# Side-chain replacements in a minibinder against a Microbacterium DivIVA domain-containing protein

Target sequence: MHSSELRGVRFPPGKRRGLFRVEGFSAEDVDGFLRECEVAVRAYENGGTPRLRSEDVVTRQLLTSARHGGSYDMDAVSEFLDRVAAALHEHEQRVS

Starting binder, 69 residues: NEESDELMEALFILRRIRDKIQAAAKFPGDGDPSFVIMILELIRKVMRAIREARRRRRREEEEEERRRR

Modelled complex:
Amino acid sequence: MHSSELRGVRFPPGKRRGLFRVEGFSAEDVDGFLRECEVAVRAYENGGTPRLRSEDVVTRQLLTSARHGGSYDMDAVSEFLDRVAAALHEHEQRVS
Amino acid sequence: NEESDELMEALFILRRIRDKIQAAAKFPGDGDPSFVIMILELIRKVMRAIREARRRRRREEEEEERRRR
């Protein structure tokens, strides 16, 4: 995975799950965390040690949202973050 | 390290369960608190196991290096 993927990724909006529910992660929270992930991926691309570890990506508790317009689809975000965590995990195994 | 790889995949699943419960908890009467506590406890246990697996691997590599000398 290259750090440019973190800059270019786009997610569908959160899903309606009933009359009064929208299931999604806060878009603002996701975007902020992706910037942290980009810094970490760039660090290992440059031969450095990322401050953010693979388990930090997996366990990060993102804010959930009831509103469709301000949220990203949870499944799409989770799948992408799994790819980020796997990339960091692979790097961590190589250098440890 | 196949052990830590498998544990990471387990953590992906637990994370999804946690997040779905959190999303559903926005309405009154949502979720069983004991189930949420159990999921969080499992996440903590898996994270500890990953750290332990990494520590064991580092010790094994150090022992292997000493044997070459």

The site on the target, a DivIVA domain-containing protein from Microbacterium, ran from helical residues such as E55, V58, T59, M74, S78, D82 and H89 to loops around E23 and R60–A66. The binder lay against it mainly through helix 1, with a few contacts from helix 2.

All structures and changes in binding described here were computed, not measured. Each variant was made from, and compared with, the best design so far, called the parent.

## The charged middle of the interface

When D5N, R15E, K26R and R54E were introduced into the binder, the prediction was far looser binding. No reliable complex emerged. In the parent, R15 formed a salt bridge with target D82, and R54 did so with target E55 and E92. Both charge reversals would set acid against acid, a plausible cause, although the four replacements were not separated.

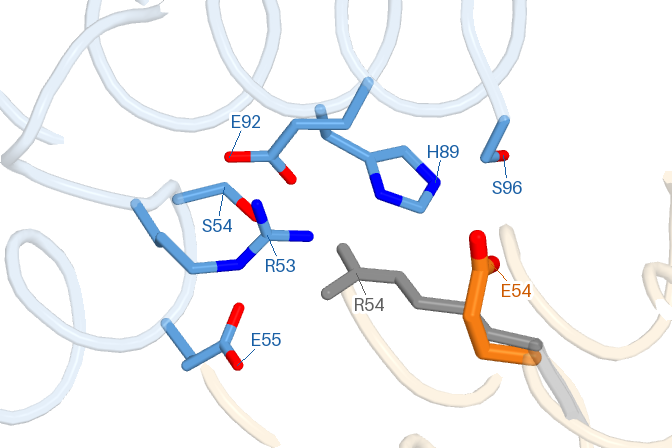
R54E laid onto the parent's pose near target R53, E55 and E92, with the old side chain gray, the new one orange and target residues blue. Here and below, any dashes link polar atoms that lie close in one sampled model; a bond that most other predictions lack is treated as absent in the text.

The R15P, R18A, F27L and R51G variant was predicted to engage the target far less strongly than the parent. Its placement was uncertain. Binder R18 had hydrogen-bonded to the backbone of target T59 and R60, which an alanine side chain cannot do. Proline at 15 removed the partner of target D82 and may also have distorted helix 1.

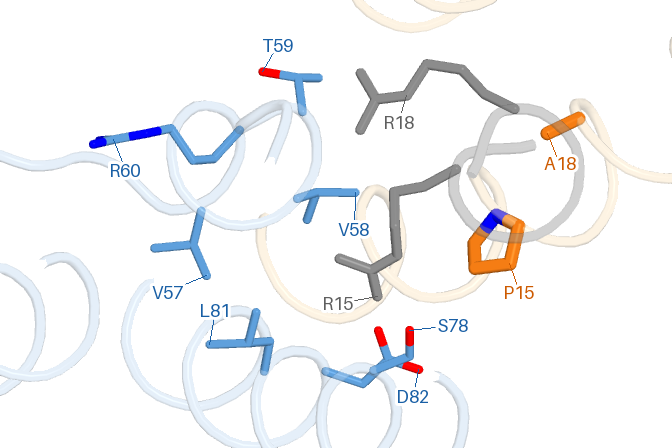
R15P and R18A laid onto the parent's pose, with target V58, T59, R60, S78 and D82.

Taken alone, I43V was predicted to leave binding about as tight as the parent's. Binder I43, in helix 2, had only grazed target T59, and the shorter valine made no consistent contact. There was apparently little to lose, and the parent was kept.

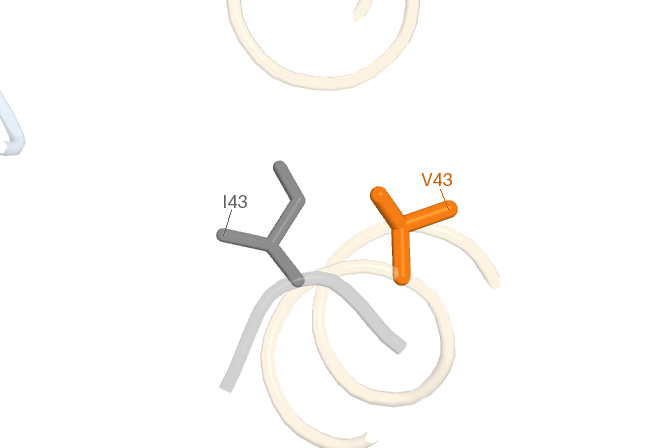
I43V, with the old binder laid onto the new pose and no target residue close enough to draw.

## Along the face of helix 1

The next change combined M8S, R15S, R18N and D19F, and the predicted hold on the target was far looser. The model could not settle on a pose. Binder M8 had rested on target S54 and H89, and D19 on target F25. Shortening M8 and both arginines probably removed packing and polar links at once, so the phenylalanine could not be judged separately.

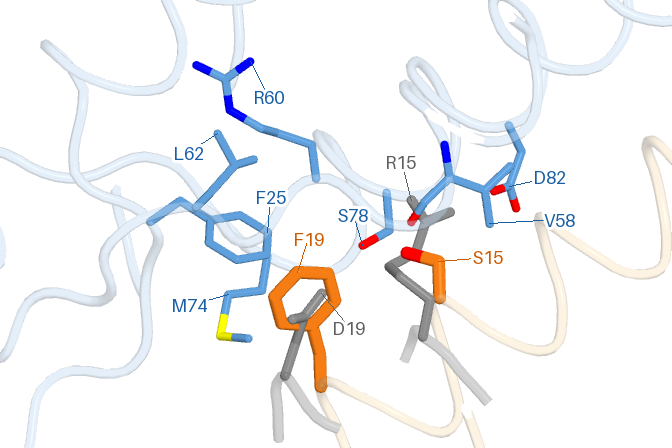
D19F and R15S laid onto the parent's pose, with target F25, M74, S78 and D82.

Following F12M, K20M, K26R and R57K, the target was predicted to be bound worse than by the parent. Binder F12 had packed against target V58, D82 and A85, whereas methionine reached only V58. Replacing K20 removed salt bridges to target E23 and D75, along with a close approach to the like-charged target R17. The new R26 lay against target T64 and S65 and hydrogen-bonded to the T64 backbone, but this evidently did not offset the combined losses.

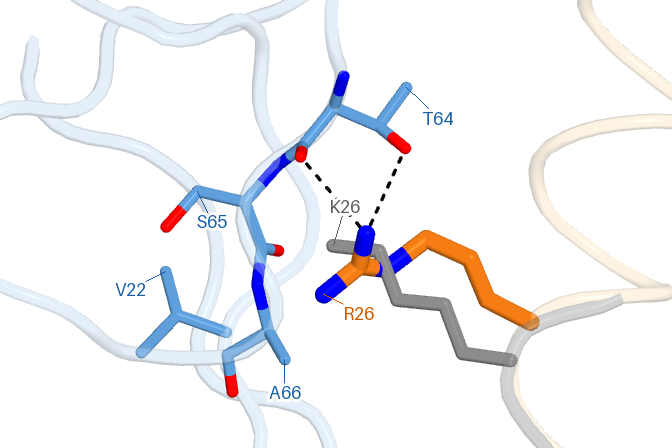
K26R with target V22, T64, S65 and A66.

The S4M, D19L, K26N and E61T variant was predicted to lose much of the parent's affinity. No trustworthy pose was found. Binder S4 gave up the hydroxyl that had bonded to target Q93, and leucine replaced the aspartate beside target F25. K26 and E61 had made no lasting contact. Which replacement mattered remained unclear.

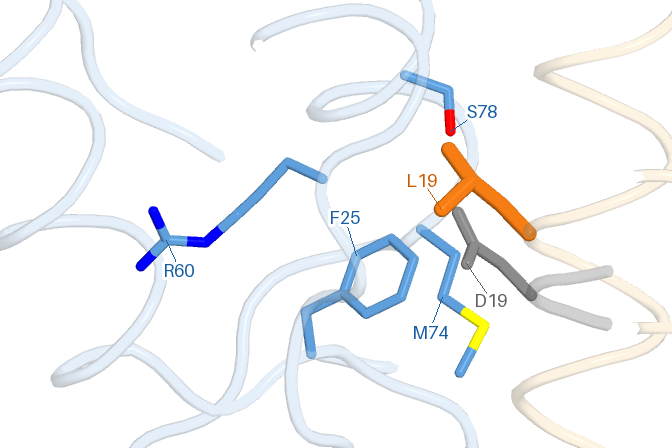
D19L with target F25, R60, M74 and S78.

## Helix 2 and the ends of helix 1

With N1S, K26M, E41K and R54I introduced, the model gave tighter binding. Binder M26 lay across target T64, S65 and A66, where lysine had found no steady partner. I54 packed against target E55, giving up arginine's hydrogen bonds and salt bridges but also its proximity to the positive target R53. S1 only brushed target Q93, and position 41 stayed out of contact. Added packing and reduced repulsion could both have helped, though neither was isolated. This variant became the parent, carrying all four replacements forward.

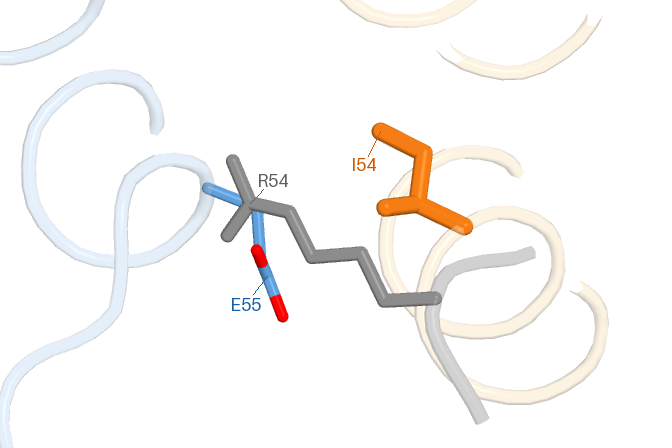
R54I with target E55, the old binder laid onto the new pose.

The M47V variant was predicted to engage the target less strongly than the new parent. Both side chains packed against target T59 from helix 2, so the local contacts did not explain the decline. Farther away, contacts shifted: binder D19 left target F25 and bonded to target S78, and binder F27 left target A66. The shorter, branched valine may have changed how the helices sat. Methionine stayed.

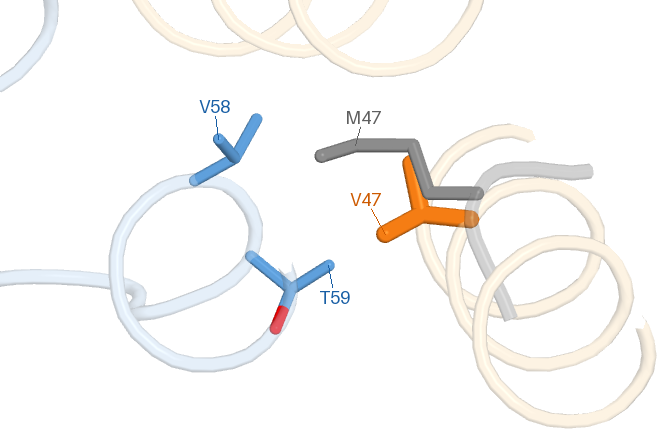
M47V with target V58 and T59.

## The helix 1 stretch facing target S54 to H89

On its own, F12A was predicted to bind about as tightly as the parent. The binder's ring had covered target V58, D82 and A85, while alanine scarcely reached V58 and D82, and binder R15 also lost its packing on V58. The ring thus seemed to contribute less than its contacts suggested, at least in this parent. The replacement was not adopted.

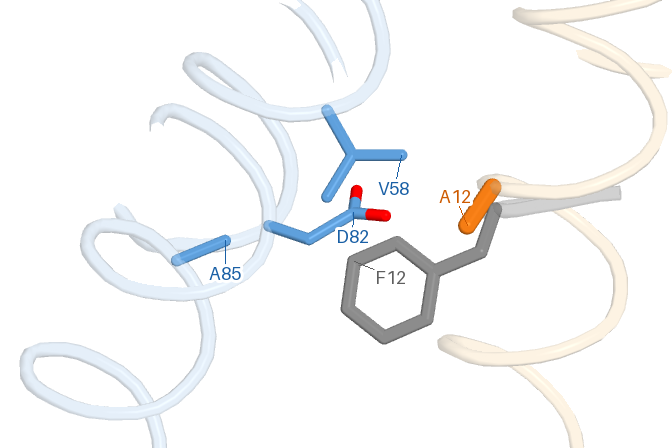
F12A with target V58, D82 and A85.

The change D19T made the predicted hold far tighter. The binder's aspartate had lain against target F25, whereas threonine packed on target M74 and hydrogen-bonded to target S78. Threonine offers both a methyl group and a hydroxyl, and it probably avoided the cost of burying a charge beside nonpolar side chains. Elsewhere, binder R18 gained a hydrogen bond to the backbone of target V58, binder M26 reached target E23, and binder F27 moved from target A66 to R17. D19T was carried into the new parent.

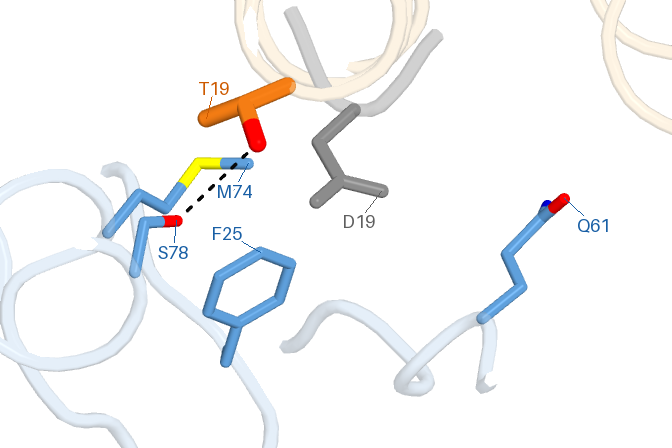
D19T with target F25, Q61, M74 and S78.

Following M8L, the target was expected to be bound worse than by the parent. Leucine touched the same target residues as the binder's methionine, S54, E55 and H89, but the hydrogen bond from binder T19 to target S78 disappeared. A branched side chain may have fitted less easily than a flexible one and nudged the helix. M8 was retained.

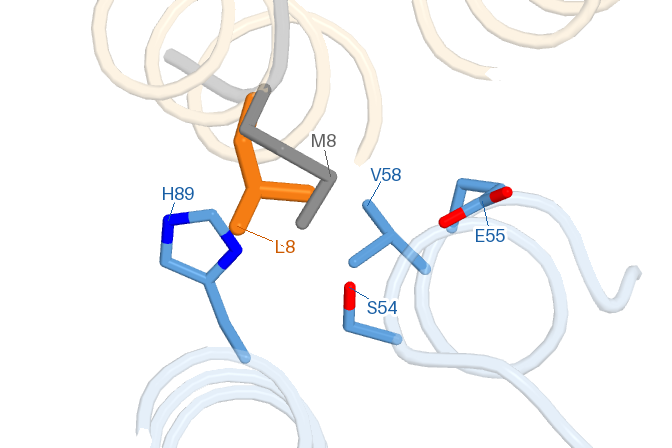
M8L with target S54, E55, V58 and H89.

## The flanks of the site

The M8N, F12Y, R44I and R58M variant was predicted to lose a great deal of affinity. It yielded no dependable pose. Binder R58, in helix 2, had formed salt bridges with target E55 and E92 despite lying near target R53, and methionine could not supply these. Positions 8 and 12 became more polar, while R44 had only skimmed target Q61. Lost charge pairing and poorer packing were both plausible causes.

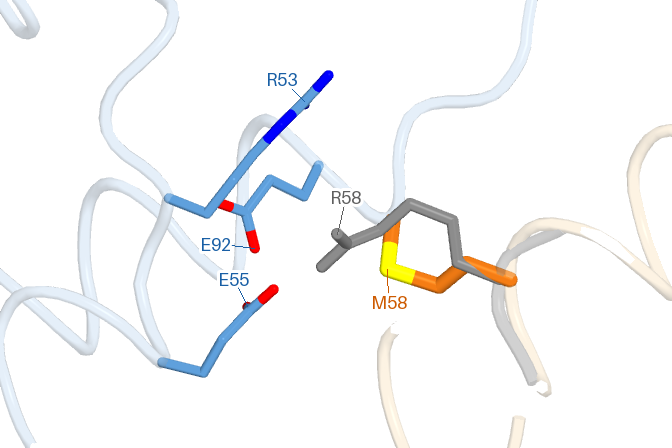
R58M laid onto the parent's pose, with target R53, E55 and E92.

When F27W was introduced, predicted binding held about steady. In the loop after helix 1, binder F27 had packed against target R17, R21, V22 and E23. Tryptophan lost V22, kept the others and added a hydrogen bond to E23. The exchange appeared roughly even, and phenylalanine stayed.

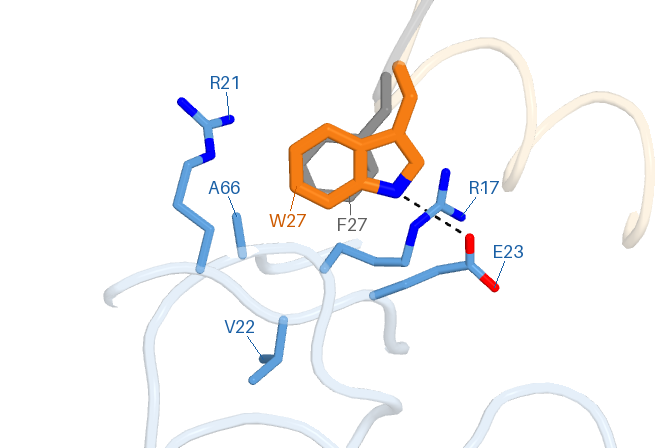
F27W with target R17, R21, V22, E23 and A66.

The D5G, Q22P, A23G and E65I variant was predicted to engage the target far less strongly than the parent. Binder D5 lost its hydrogen bonds to target H89 and Q93, position 22 lost target Q61 and the backbone of L62, and position 23 lost target E23 and M74. Position 65 had been marginal. Proline and glycine both disfavor helices, so the end of helix 1 may also have loosened, consistent with binder M26 leaving target T64.

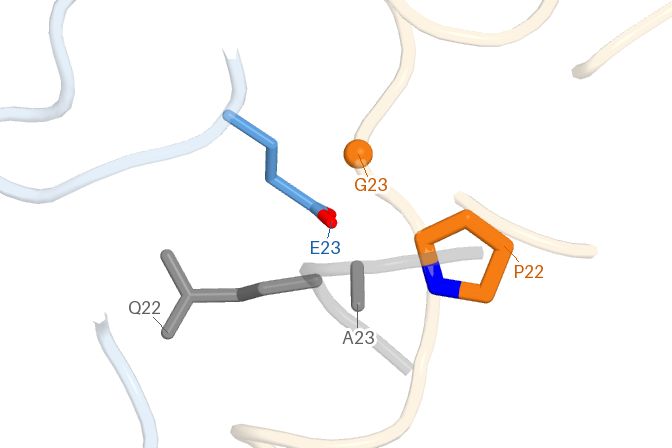
Q22P and A23G near target E23, with the old binder laid onto the new pose.

Taken alone, S34R was expected to bind about as tightly as the parent. Neither serine nor arginine at this binder position in helix 2 made a persistent target contact, so the added charge apparently found no partner. The parent was unchanged.

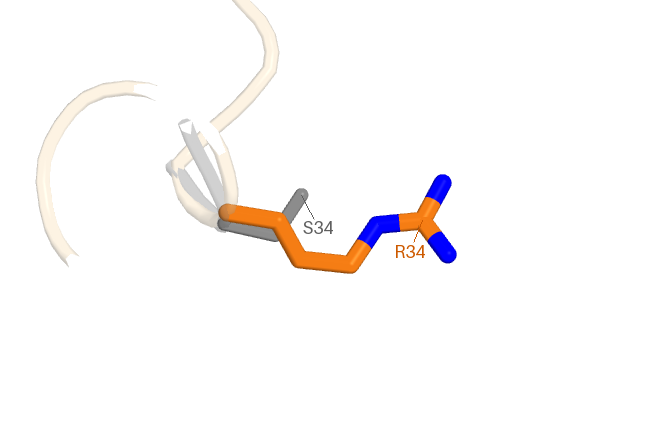
S34R, with no target residue close enough to draw.

The change E65A left the predicted hold neither clearly tighter nor looser. Binder E65, late in helix 2, had made only glancing contact with target V95 and S96, and alanine made none that lasted. This edge seemed to matter little, and the replacement was set aside.

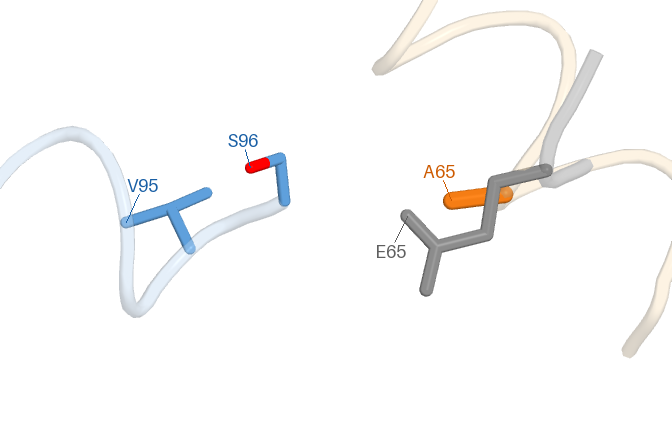
E65A with target V95 and S96.

Following A23F, the target was predicted to be bound far worse than by the parent. The binder's phenylalanine kept alanine's contacts with target E23 and M74 and added target R17. However, binder T19 lost its hydrogen bond to target S78, binder R18 its bond to the target V58 backbone, and binder Q22 its packing on target Q61. The ring probably needed more room than was available and displaced its neighbors.

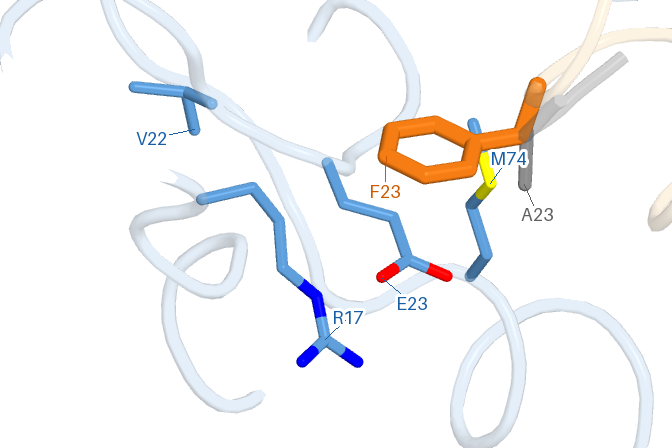
A23F with target R17, V22, E23 and M74.

## The interface as a whole

The best design was the D19T variant, which also carried N1S, K26M, E41K and R54I. Its modelled interface was confident, and it was predicted to bind far better than the starting binder.

Final sequence: SEESDELMEALFILRRIRTKIQAAAMFPGDGDPSFVIMILKLIRKVMRAIREAIRRRRREEEEEERRRR

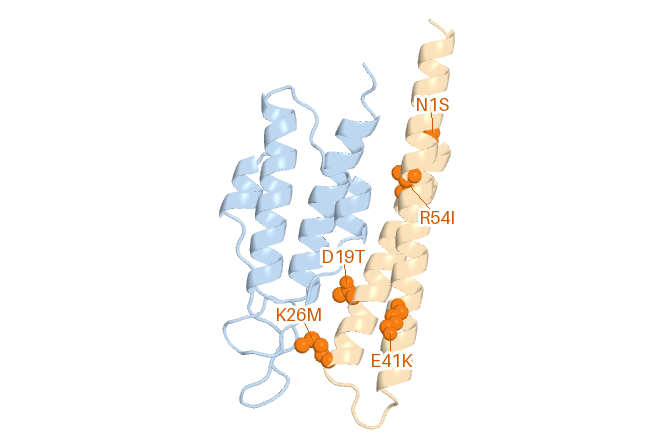
The final complex, with the target pale blue, the binder pale orange and the side chains that differ from the start as orange spheres.

The predictions favored a closely fitted helix 1. The clearest preference was for threonine over aspartate at binder position 19, small and neutral against target M74 and S78. Beside it, alanine suited position 23, and methionine was preferred to leucine at 8 and to valine at 47. Positions 12 and 27 were more forgiving, accepting alanine and tryptophan respectively, while replacements at 34, 43 and 65 made little difference.

Evidence from combined replacements was less direct. It favored keeping binder R15 for target D82, R18 for the target V58–R60 backbone, R58 for target E55 and E92, and the hydrogen-bonding D5 and Q22. Nonpolar M26 and I54 belonged to an improved variant but were never tested alone. The predictions argued against bulk at binder position 23 and, more tentatively, against acids facing the target's acidic residues and proline or glycine within helix 1.